# Substitutions in a minibinder against a minor tail protein

The target is a minor tail protein, or possibly one domain of it: MSASLYPPPKATPTVTTTGLTAATDFTVVSFYGSKINGVCMVHCYVTYTPSPSTDTLPPTANNANIADTLMCTLPEDYWPPNVVNFTWGDGTVDGEGYINTTGGVRLRTISTDQVMPTGRNIRVTSTFIQ

The starting minibinder is: GKYSKLTLETFGKAMEEFQTKNPGKMNMDNAPSRKNVKKIFKEFKKMKKAGKMLKKSEKKVAKLLGSKEIADALLKFLMKEFN

Predicted complex (target, then binder):
């Protein structure tokens, strides 16, 4: 019965909330990944928790530049096909970063002449097609 | 090593670690595509399997000769003579 009174089921997104791995100096708060029809969305919610807790990122304000800093790694199912860029924010400062093809979420910039102190909550959202 | 299981995911974490430790060798501008990452992973798995087979053969020769030292010397010599 290919042409019946019943429409085909709607596609529903696959949802994943586990498998985000914190990098050194970061702590995962939550992860939300979803896919539908080859479109992925990831939301990474991570806290900056350096040791010692007096460290900042960057260590000294550097005119919006930070060394490429690994924040977390996405589960393999959510790796992008090519490098994708994102913007992030914590309500006070913001910046840009990128997601590597091996799932590394890396921060690259921060608001001009600012640093990120311990305890800042970083939210990264990115959408890409696999 | 640091990783006990070889999966695509642990392979990717190791690649990220490599990039962190070698800033200037790998970066966003020379990152392989995900498709190519999977191909590199498949080739690395082949290399690991070949290495295991090699070590197993080396152990068998050592058992047959009764000495790992003699087996290693003989196999090194033979590899040179047949290369």
């Amino acid at each position: 019965m290919s042409a019946s009174l019943y429409p085909p089921p709607k596609a529903t997104p696959t949802v994943t909330t586990t498998g985000l791995t914190a990098a050194t100096d970061f702590t995962v708060v939550s992860f939300y990944g979803s896919k539908i029809n080859g479109v992925c969305m990831v939301h990474c919610y991570v806290t900056y928790t350096p040791s010692p807790s007096t460290d900042t990122l960057p260590p000294t304000a550097n005119n919006a530049n930070i060394a490429d800093t690994l924040m977390c790694t996405l589960p393999e199912d959510y790796w992008p096909p090519n490098v994708v860029n994102f913007t992030w924010g914590d309500g006070t400062v913001d910046g840009e970063g990128y997601i590597n093809t091996t799932g590394g979420v890396r921060l690259r910039t921060i608001s001009t002449d600012q640093v990120m102190p311990t305890g800042r909550n970083i939210r990264v959202t990115s959408t890409f097609i696999q | 090593g640091k990783y006990s299981k070889l999966t695509l995911e642990t392979f990717g974490k190791a690649m990220e670690e490599f990039q962190t430790k070698n800033p200037g060798k790998m970066n966003m501008d020379n990152a392989p595509s995900r498709k190519n990452v999977k191909k590199i992973f498949k080739e690395f798995k082949k290399m690991k399997k070949a290495g295991k087979m090699l070590k197993k053969s080396e152990k068998k020769v050592a058992k047959l000769l009764g000495s790992k030292e003699i087996a290693d010397a003989l196999l090194k010599f033979l590899m040179k003579e047949f290369n």

All structures and effects described here come from computer predictions, not measurements.

1. The first variant changes binder arginine 34 to serine. From the second helix, Arg34 lies against the target's Trp79, Pro80, Pro81 and Gln130, and hydrogen bonds to the backbone of Trp79 and Pro81. Following this substitution, predicted binding is reduced. Ser34 keeps only the contact and backbone bond with Pro81, and binder Glu9 now sits near the like-charged target Glu76. Serine is probably too short to cover this loop. The starting design remains the incumbent, the best so far.

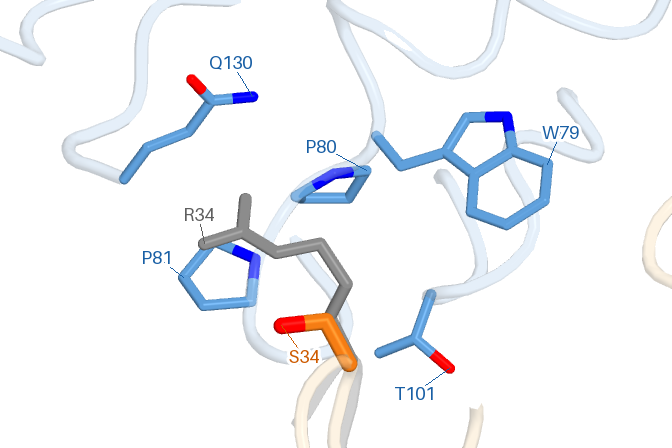
Arginine 34 to serine near target Trp79, Pro80 and Pro81, with the old side chain gray, the new one orange and target residues blue. Here and below, any dashes link polar atoms that lie close in one sampled model; the text goes by what most predictions agree on, which may be fewer bonds.

2. This variant combines lysine 13 to arginine, glutamate 16 to aspartate and arginine 34 to histidine. Binder Lys13 hydrogen bonds to target Thr21, while Glu16 bonds to the target's Asn100, Thr102 and Gly104 and forms a salt bridge with Arg106. The complex is predicted to form far less readily, and no reliable pose emerges. Aspartate keeps the charge but may lack glutamate's reach, though any of the three substitutions could be responsible.

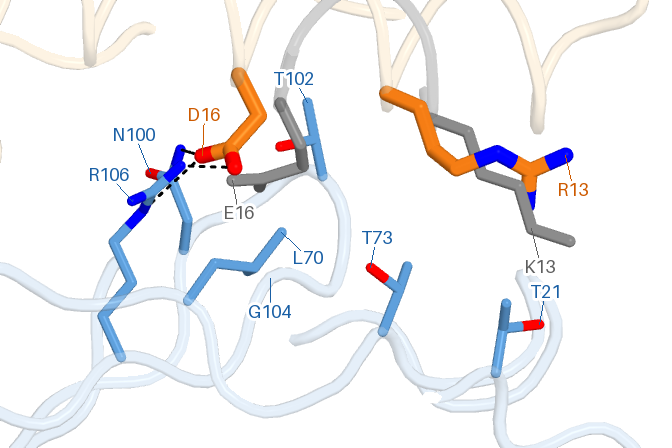
Glutamate 16 to aspartate and lysine 13 to arginine, with target Thr21, Asn100, Thr102 and Arg106.

3. Next is alanine 31 to valine, in a binder loop where the alanine only grazes the target's Val83, Asn100 and Thr101. With valine, the binder's modelled hold loosens. Val31 settles against target Val83 and binder Gln19 gains a hydrogen bond to target Arg106, but binder Met15 loses touch with target Thr102. The branched side chain may nudge its neighbours out of position, so an added contact need not mean a better interface.

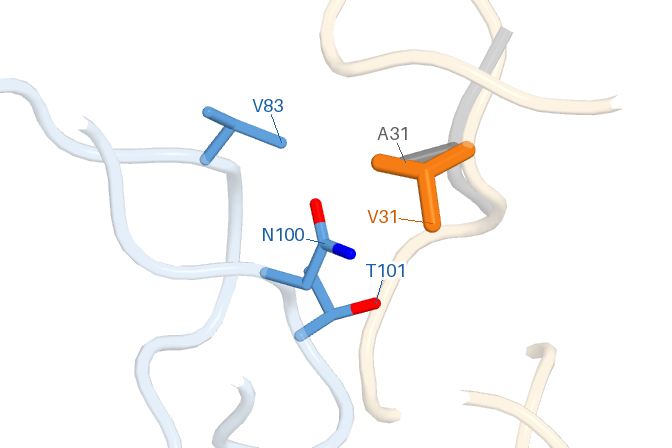
Alanine 31 to valine beside target Val83, Asn100 and Thr101.

4. In the same loop comes serine 33 to proline. Ser33 sits at the fringe of the target's Pro81, Asn82 and Thr101. This variant is predicted to bind about as strongly as the incumbent. Pro33 brushes the same residues just as lightly, which suggests that the loop accepts a rigid ring here without profiting from it. Serine stays.

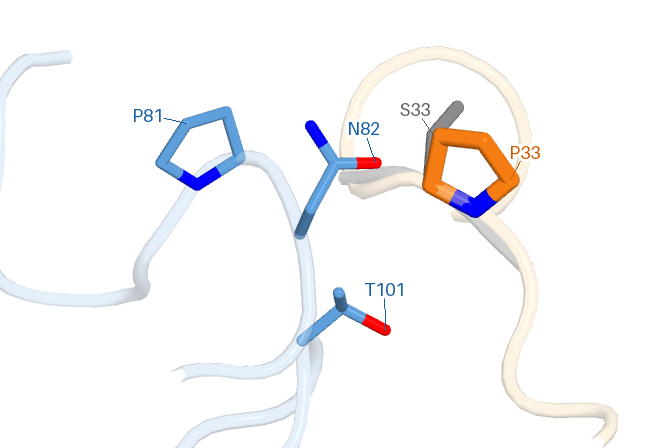
Serine 33 to proline near target Pro81, Asn82 and Thr101.

5. This variant makes glutamine 19 to alanine, alanine 31 to leucine and arginine 34 to glutamate. Binder Gln19 hydrogen bonds to target Tyr98 and Asn100, Ala31 is marginal, and Arg34 covers the target's Trp79 loop. Predicted binding is greatly reduced, with no trustworthy pose. Alanine cannot make glutamine's side-chain bonds, leucine adds bulk where valine fared poorly, and glutamate brings negative charge toward target Glu76. Their effects cannot be separated.

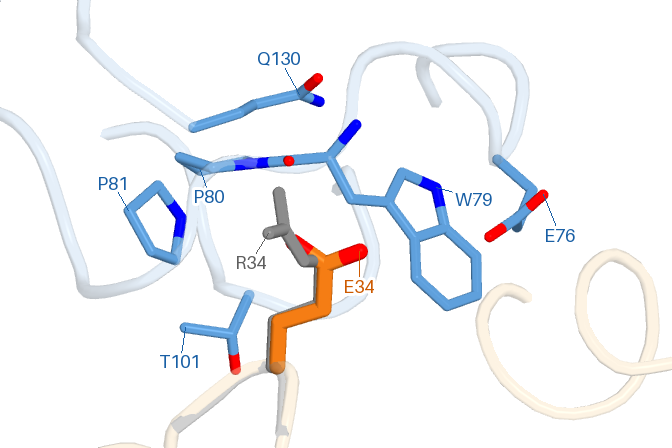
Arginine 34 to glutamate, laid onto the earlier design's pose, with target Glu76, Trp79 and Pro81.

6. Here the substitutions are glutamate 9 to arginine, glycine 12 to phenylalanine and lysine 38 to leucine. Binder Glu9 rests on target Glu76, which Lys38 only skims, and Gly12 lies just within reach of target Trp79 and Thr102. The complex is expected to form much less readily, and its pose is uncertain. Arginine looks like a natural partner for Glu76, but any benefit may be swamped by forcing a large ring into the space of a glycine.

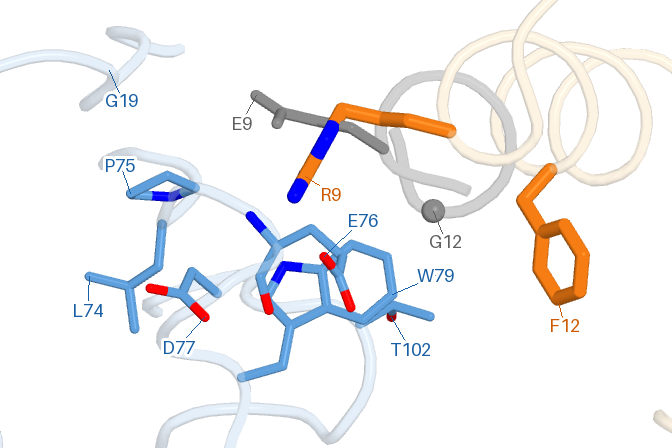
Glutamate 9 to arginine and glycine 12 to phenylalanine, laid onto the earlier design's pose, near target Glu76, Trp79 and Thr102.

7. Methionine 15 to lysine alters a residue of the binder's first helix that leans on target Thr102. With lysine, the predicted hold tightens. Lys15 preserves that contact and adds a hydrogen bond to Thr102. Its long carbon chain can stand in for methionine while its amino group meets a polar partner, which may explain the gain in this setting. The variant becomes the incumbent.

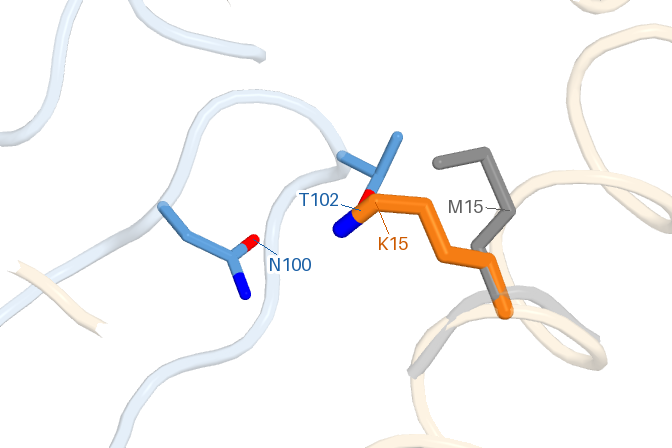
Methionine 15 to lysine beside target Asn100 and Thr102.

8. Methionine 28 to tyrosine changes a binder loop residue lying across the target's Val83, Tyr98 and Arg108. The variant is predicted to bind more strongly than the incumbent. Tyr28 keeps those contacts and also reaches target Asn85, forming a hydrogen bond. A broad ring with a polar tip plausibly suits this partly greasy, partly polar patch. It is carried forward alongside Lys15.

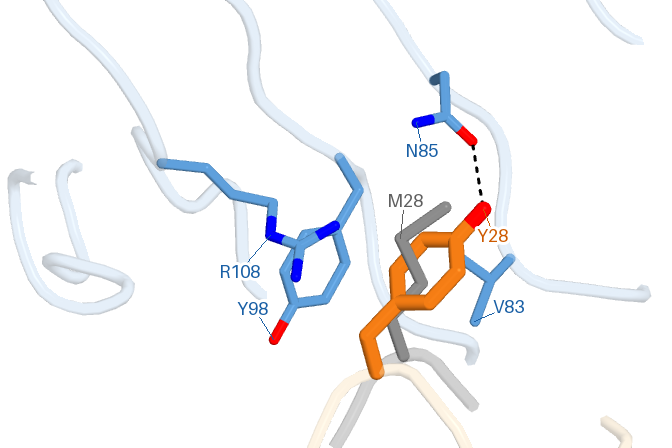
Methionine 28 to tyrosine, with target Val83, Asn85, Tyr98 and Arg108.

9. This variant combines lysine 15 to methionine, methionine 53 to leucine and glutamate 58 to methionine. Binder Lys15 bonds to target Thr102, while the other two, in a loop and the third helix, have no lasting contact with the target. Following these substitutions, predicted binding is enhanced. Met15 touches Thr102 without the hydrogen bond, and Leu53 and Met58 stay clear of the interface, so the contacts do not explain the gain. An effect on the binder's own fold is possible. All three pass into the new incumbent.

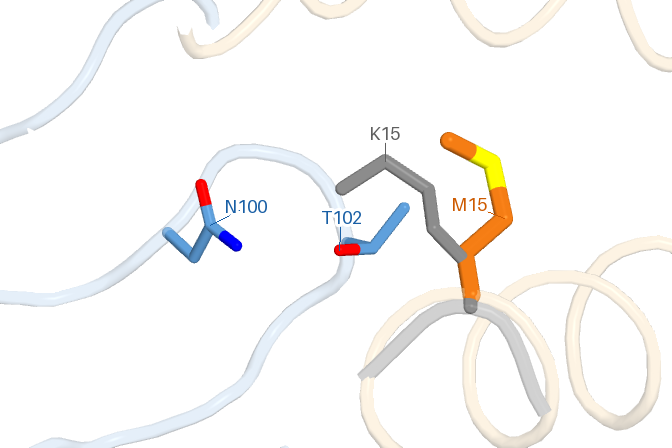
Lysine 15 to methionine beside target Asn100 and Thr102.

10. Next come glutamate 16 to alanine, proline 32 to serine and arginine 34 to tyrosine. Binder Glu16 ties together the target's Asn100, Thr102, Gly104 and Arg106, the backbone of Pro32 bonds to target Thr101, and Arg34 lies along target Trp79. The complex is predicted to form far less readily, with no dependable pose. Alanine can make neither glutamate's salt bridge nor its side-chain hydrogen bonds, a likely cost, although the other substitutions may contribute.

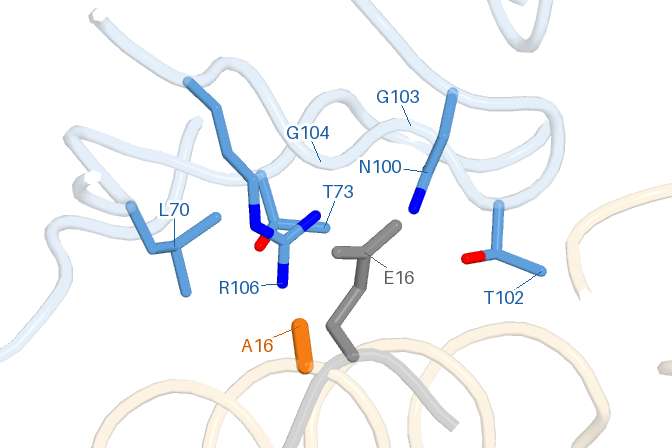
Glutamate 16 to alanine among target Asn100, Thr102, Gly104 and Arg106.

11. This variant takes threonine 20 to aspartate, asparagine 27 to serine and tyrosine 28 to glutamate. Binder Thr20 hydrogen bonds to target Arg106, Asn27 grazes target Tyr98, and Tyr28 covers the patch around target Val83. The modelled hold loosens greatly, and the binder shifts position. Asp20 forms a salt bridge with target Lys10, while Ser27 and Glu28 make no steady contact. A charged glutamate may be a poor cover for the patch, but it is not tested alone.

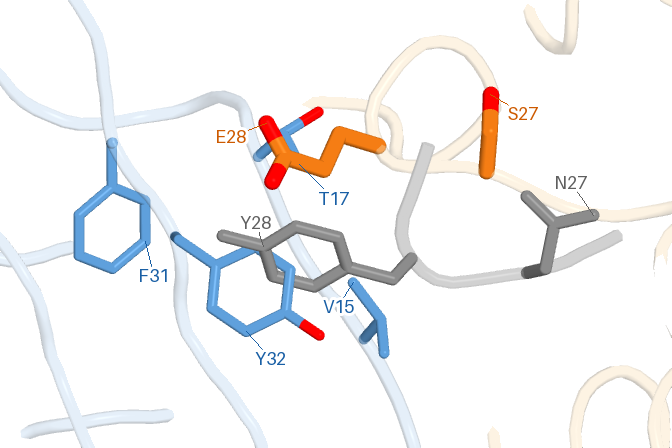
Tyrosine 28 to glutamate and asparagine 27 to serine, with the old binder laid onto the new pose and target Val15, Thr17, Phe31 and Tyr32 drawn.

12. Glycine 12 to threonine is joined by tyrosine 28 to methionine and valine 37 to threonine. Binder Gly12 faces target Trp79 and Thr102, Tyr28 bonds to target Asn85, and Val37 rests against Thr102. This variant is predicted to bind far less strongly than the incumbent, and it finds no convincing pose. Methionine has already served at position 28, so suspicion falls more on added bulk at 12 or added polarity at 37.

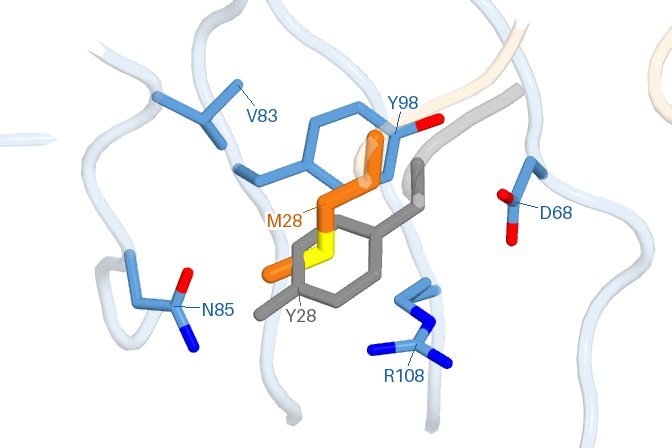
Tyrosine 28 to methionine near target Val83, Asn85, Tyr98 and Arg108.

13. Glycine 12 to asparagine is made alone, at a binder position that has only faint contact with target Trp79 and Thr102. Predicted binding is sharply reduced, and no reliable pose remains. The glycine probably lets the first helix lie close to the target, leaving little room for a side chain. That would also fit the variants carrying phenylalanine and threonine here. A residue with little contact can still matter through its small size.

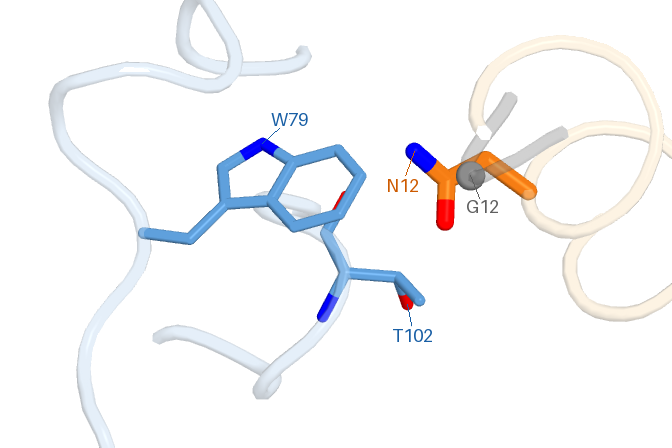
Glycine 12 to asparagine, laid onto the earlier design's pose, with target Trp79 and Thr102.

14. This variant makes glutamate 16 to leucine, tyrosine 28 to histidine and proline 32 to threonine. The original binder residues bond to the target's Arg106, Asn85 and Thr101 respectively, among other contacts. The complex is expected to form much less readily, and the pose is unresolved. Leucine puts a greasy group among polar partners, a plausible penalty, but the two loop substitutions prevent a firm assignment.

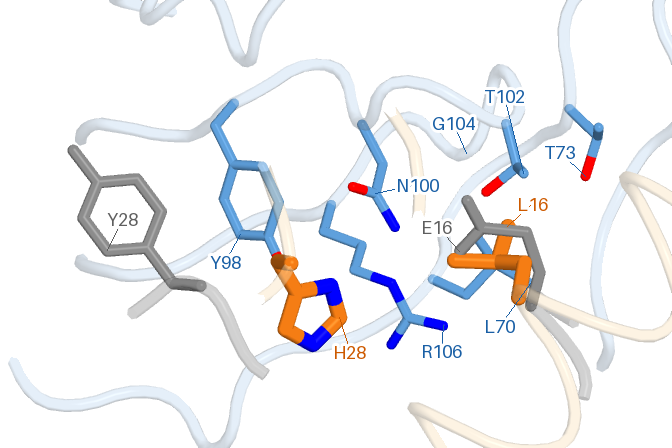
Glutamate 16 to leucine and tyrosine 28 to histidine, laid onto the earlier design's pose, with target Tyr98, Asn100, Thr102 and Arg106.

15. Tyrosine 28 to methionine is now made by itself. Binder Tyr28 spans the target's Val83, Tyr98 and Arg108 and bonds to Asn85. With methionine, the predicted hold is about unchanged. Met28 gives up Asn85 but covers the rest. Tyrosine's earlier advantage therefore seems to depend on the surrounding sequence, and this substitution is unlikely to explain variant 12 by itself. The incumbent keeps Tyr28.

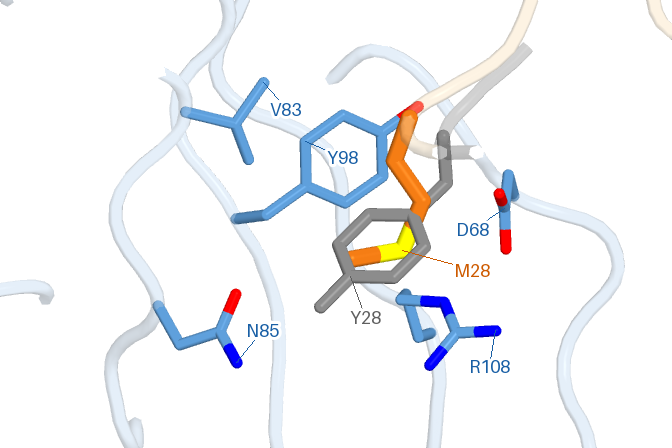
Tyrosine 28 to methionine, with target Val83, Asn85, Tyr98 and Arg108.

16. Proline 32 to aspartate changes the binder loop residue whose backbone bonds to target Thr101. The variant is predicted to bind far less strongly than the incumbent. Asp32 keeps that bond and touches target Val83, and binder Arg34 gains a salt bridge with target Glu76. However, binder Tyr28 loses its contact with Val83 and its bond to target Asn85, and binder Glu16 no longer nestles against target Asn100. Proline's rigidity probably holds the loop in a shape that positions its neighbours.

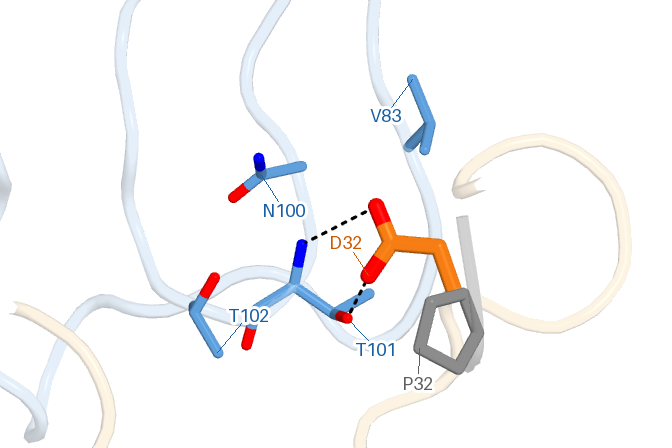
Proline 32 to aspartate near target Val83, Asn100, Thr101 and Thr102.

The best design overall is variant 9, with a confidently modelled interface and far better predicted binding than the start. It carries methionine 28 to tyrosine, methionine 53 to leucine and glutamate 58 to methionine, with position 15 back at methionine.

Its sequence is: GKYSKLTLETFGKAMEEFQTKNPGKMNYDNAPSRKNVKKIFKEFKKMKKAGKLLKKSMKKVAKLLGSKEIADALLKFLMKEFN

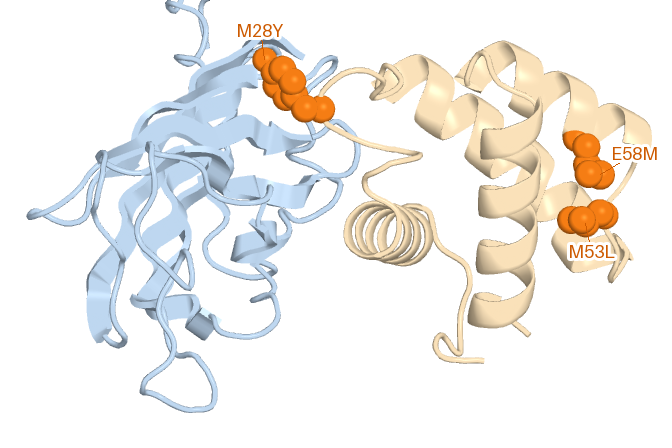
The final complex, with the target pale blue, the binder pale orange and side chains that differ from the start as orange spheres.

Against this target, the predictions favor a first helix that meets polar residues with polar side chains. Binder Glu16 sits at the centre, pairing with target Arg106 and bonding to Asn100, Thr102 and Gly104. It is flanked by Gln19 on target Tyr98 and Asn100, Thr20 on Arg106 and Lys13 on Thr21, though these binder positions were only changed in combinations. Binder Leu8 and Glu9 meet the target's loop around Glu76, and position 15 accepts a long methionine or lysine against target Thr102, which binder Val37 also touches.

Beyond that helix, the predictions favor tyrosine or methionine at binder position 28 over target Val83 and Tyr98, a rigid proline at 32, and the long arginine at 34 along target Trp79 to Pro81. They argue against replacing Gly12 with anything bulky, enlarging Ala31, shortening Arg34, or trading Pro32 for aspartate, even when the change brings a new contact.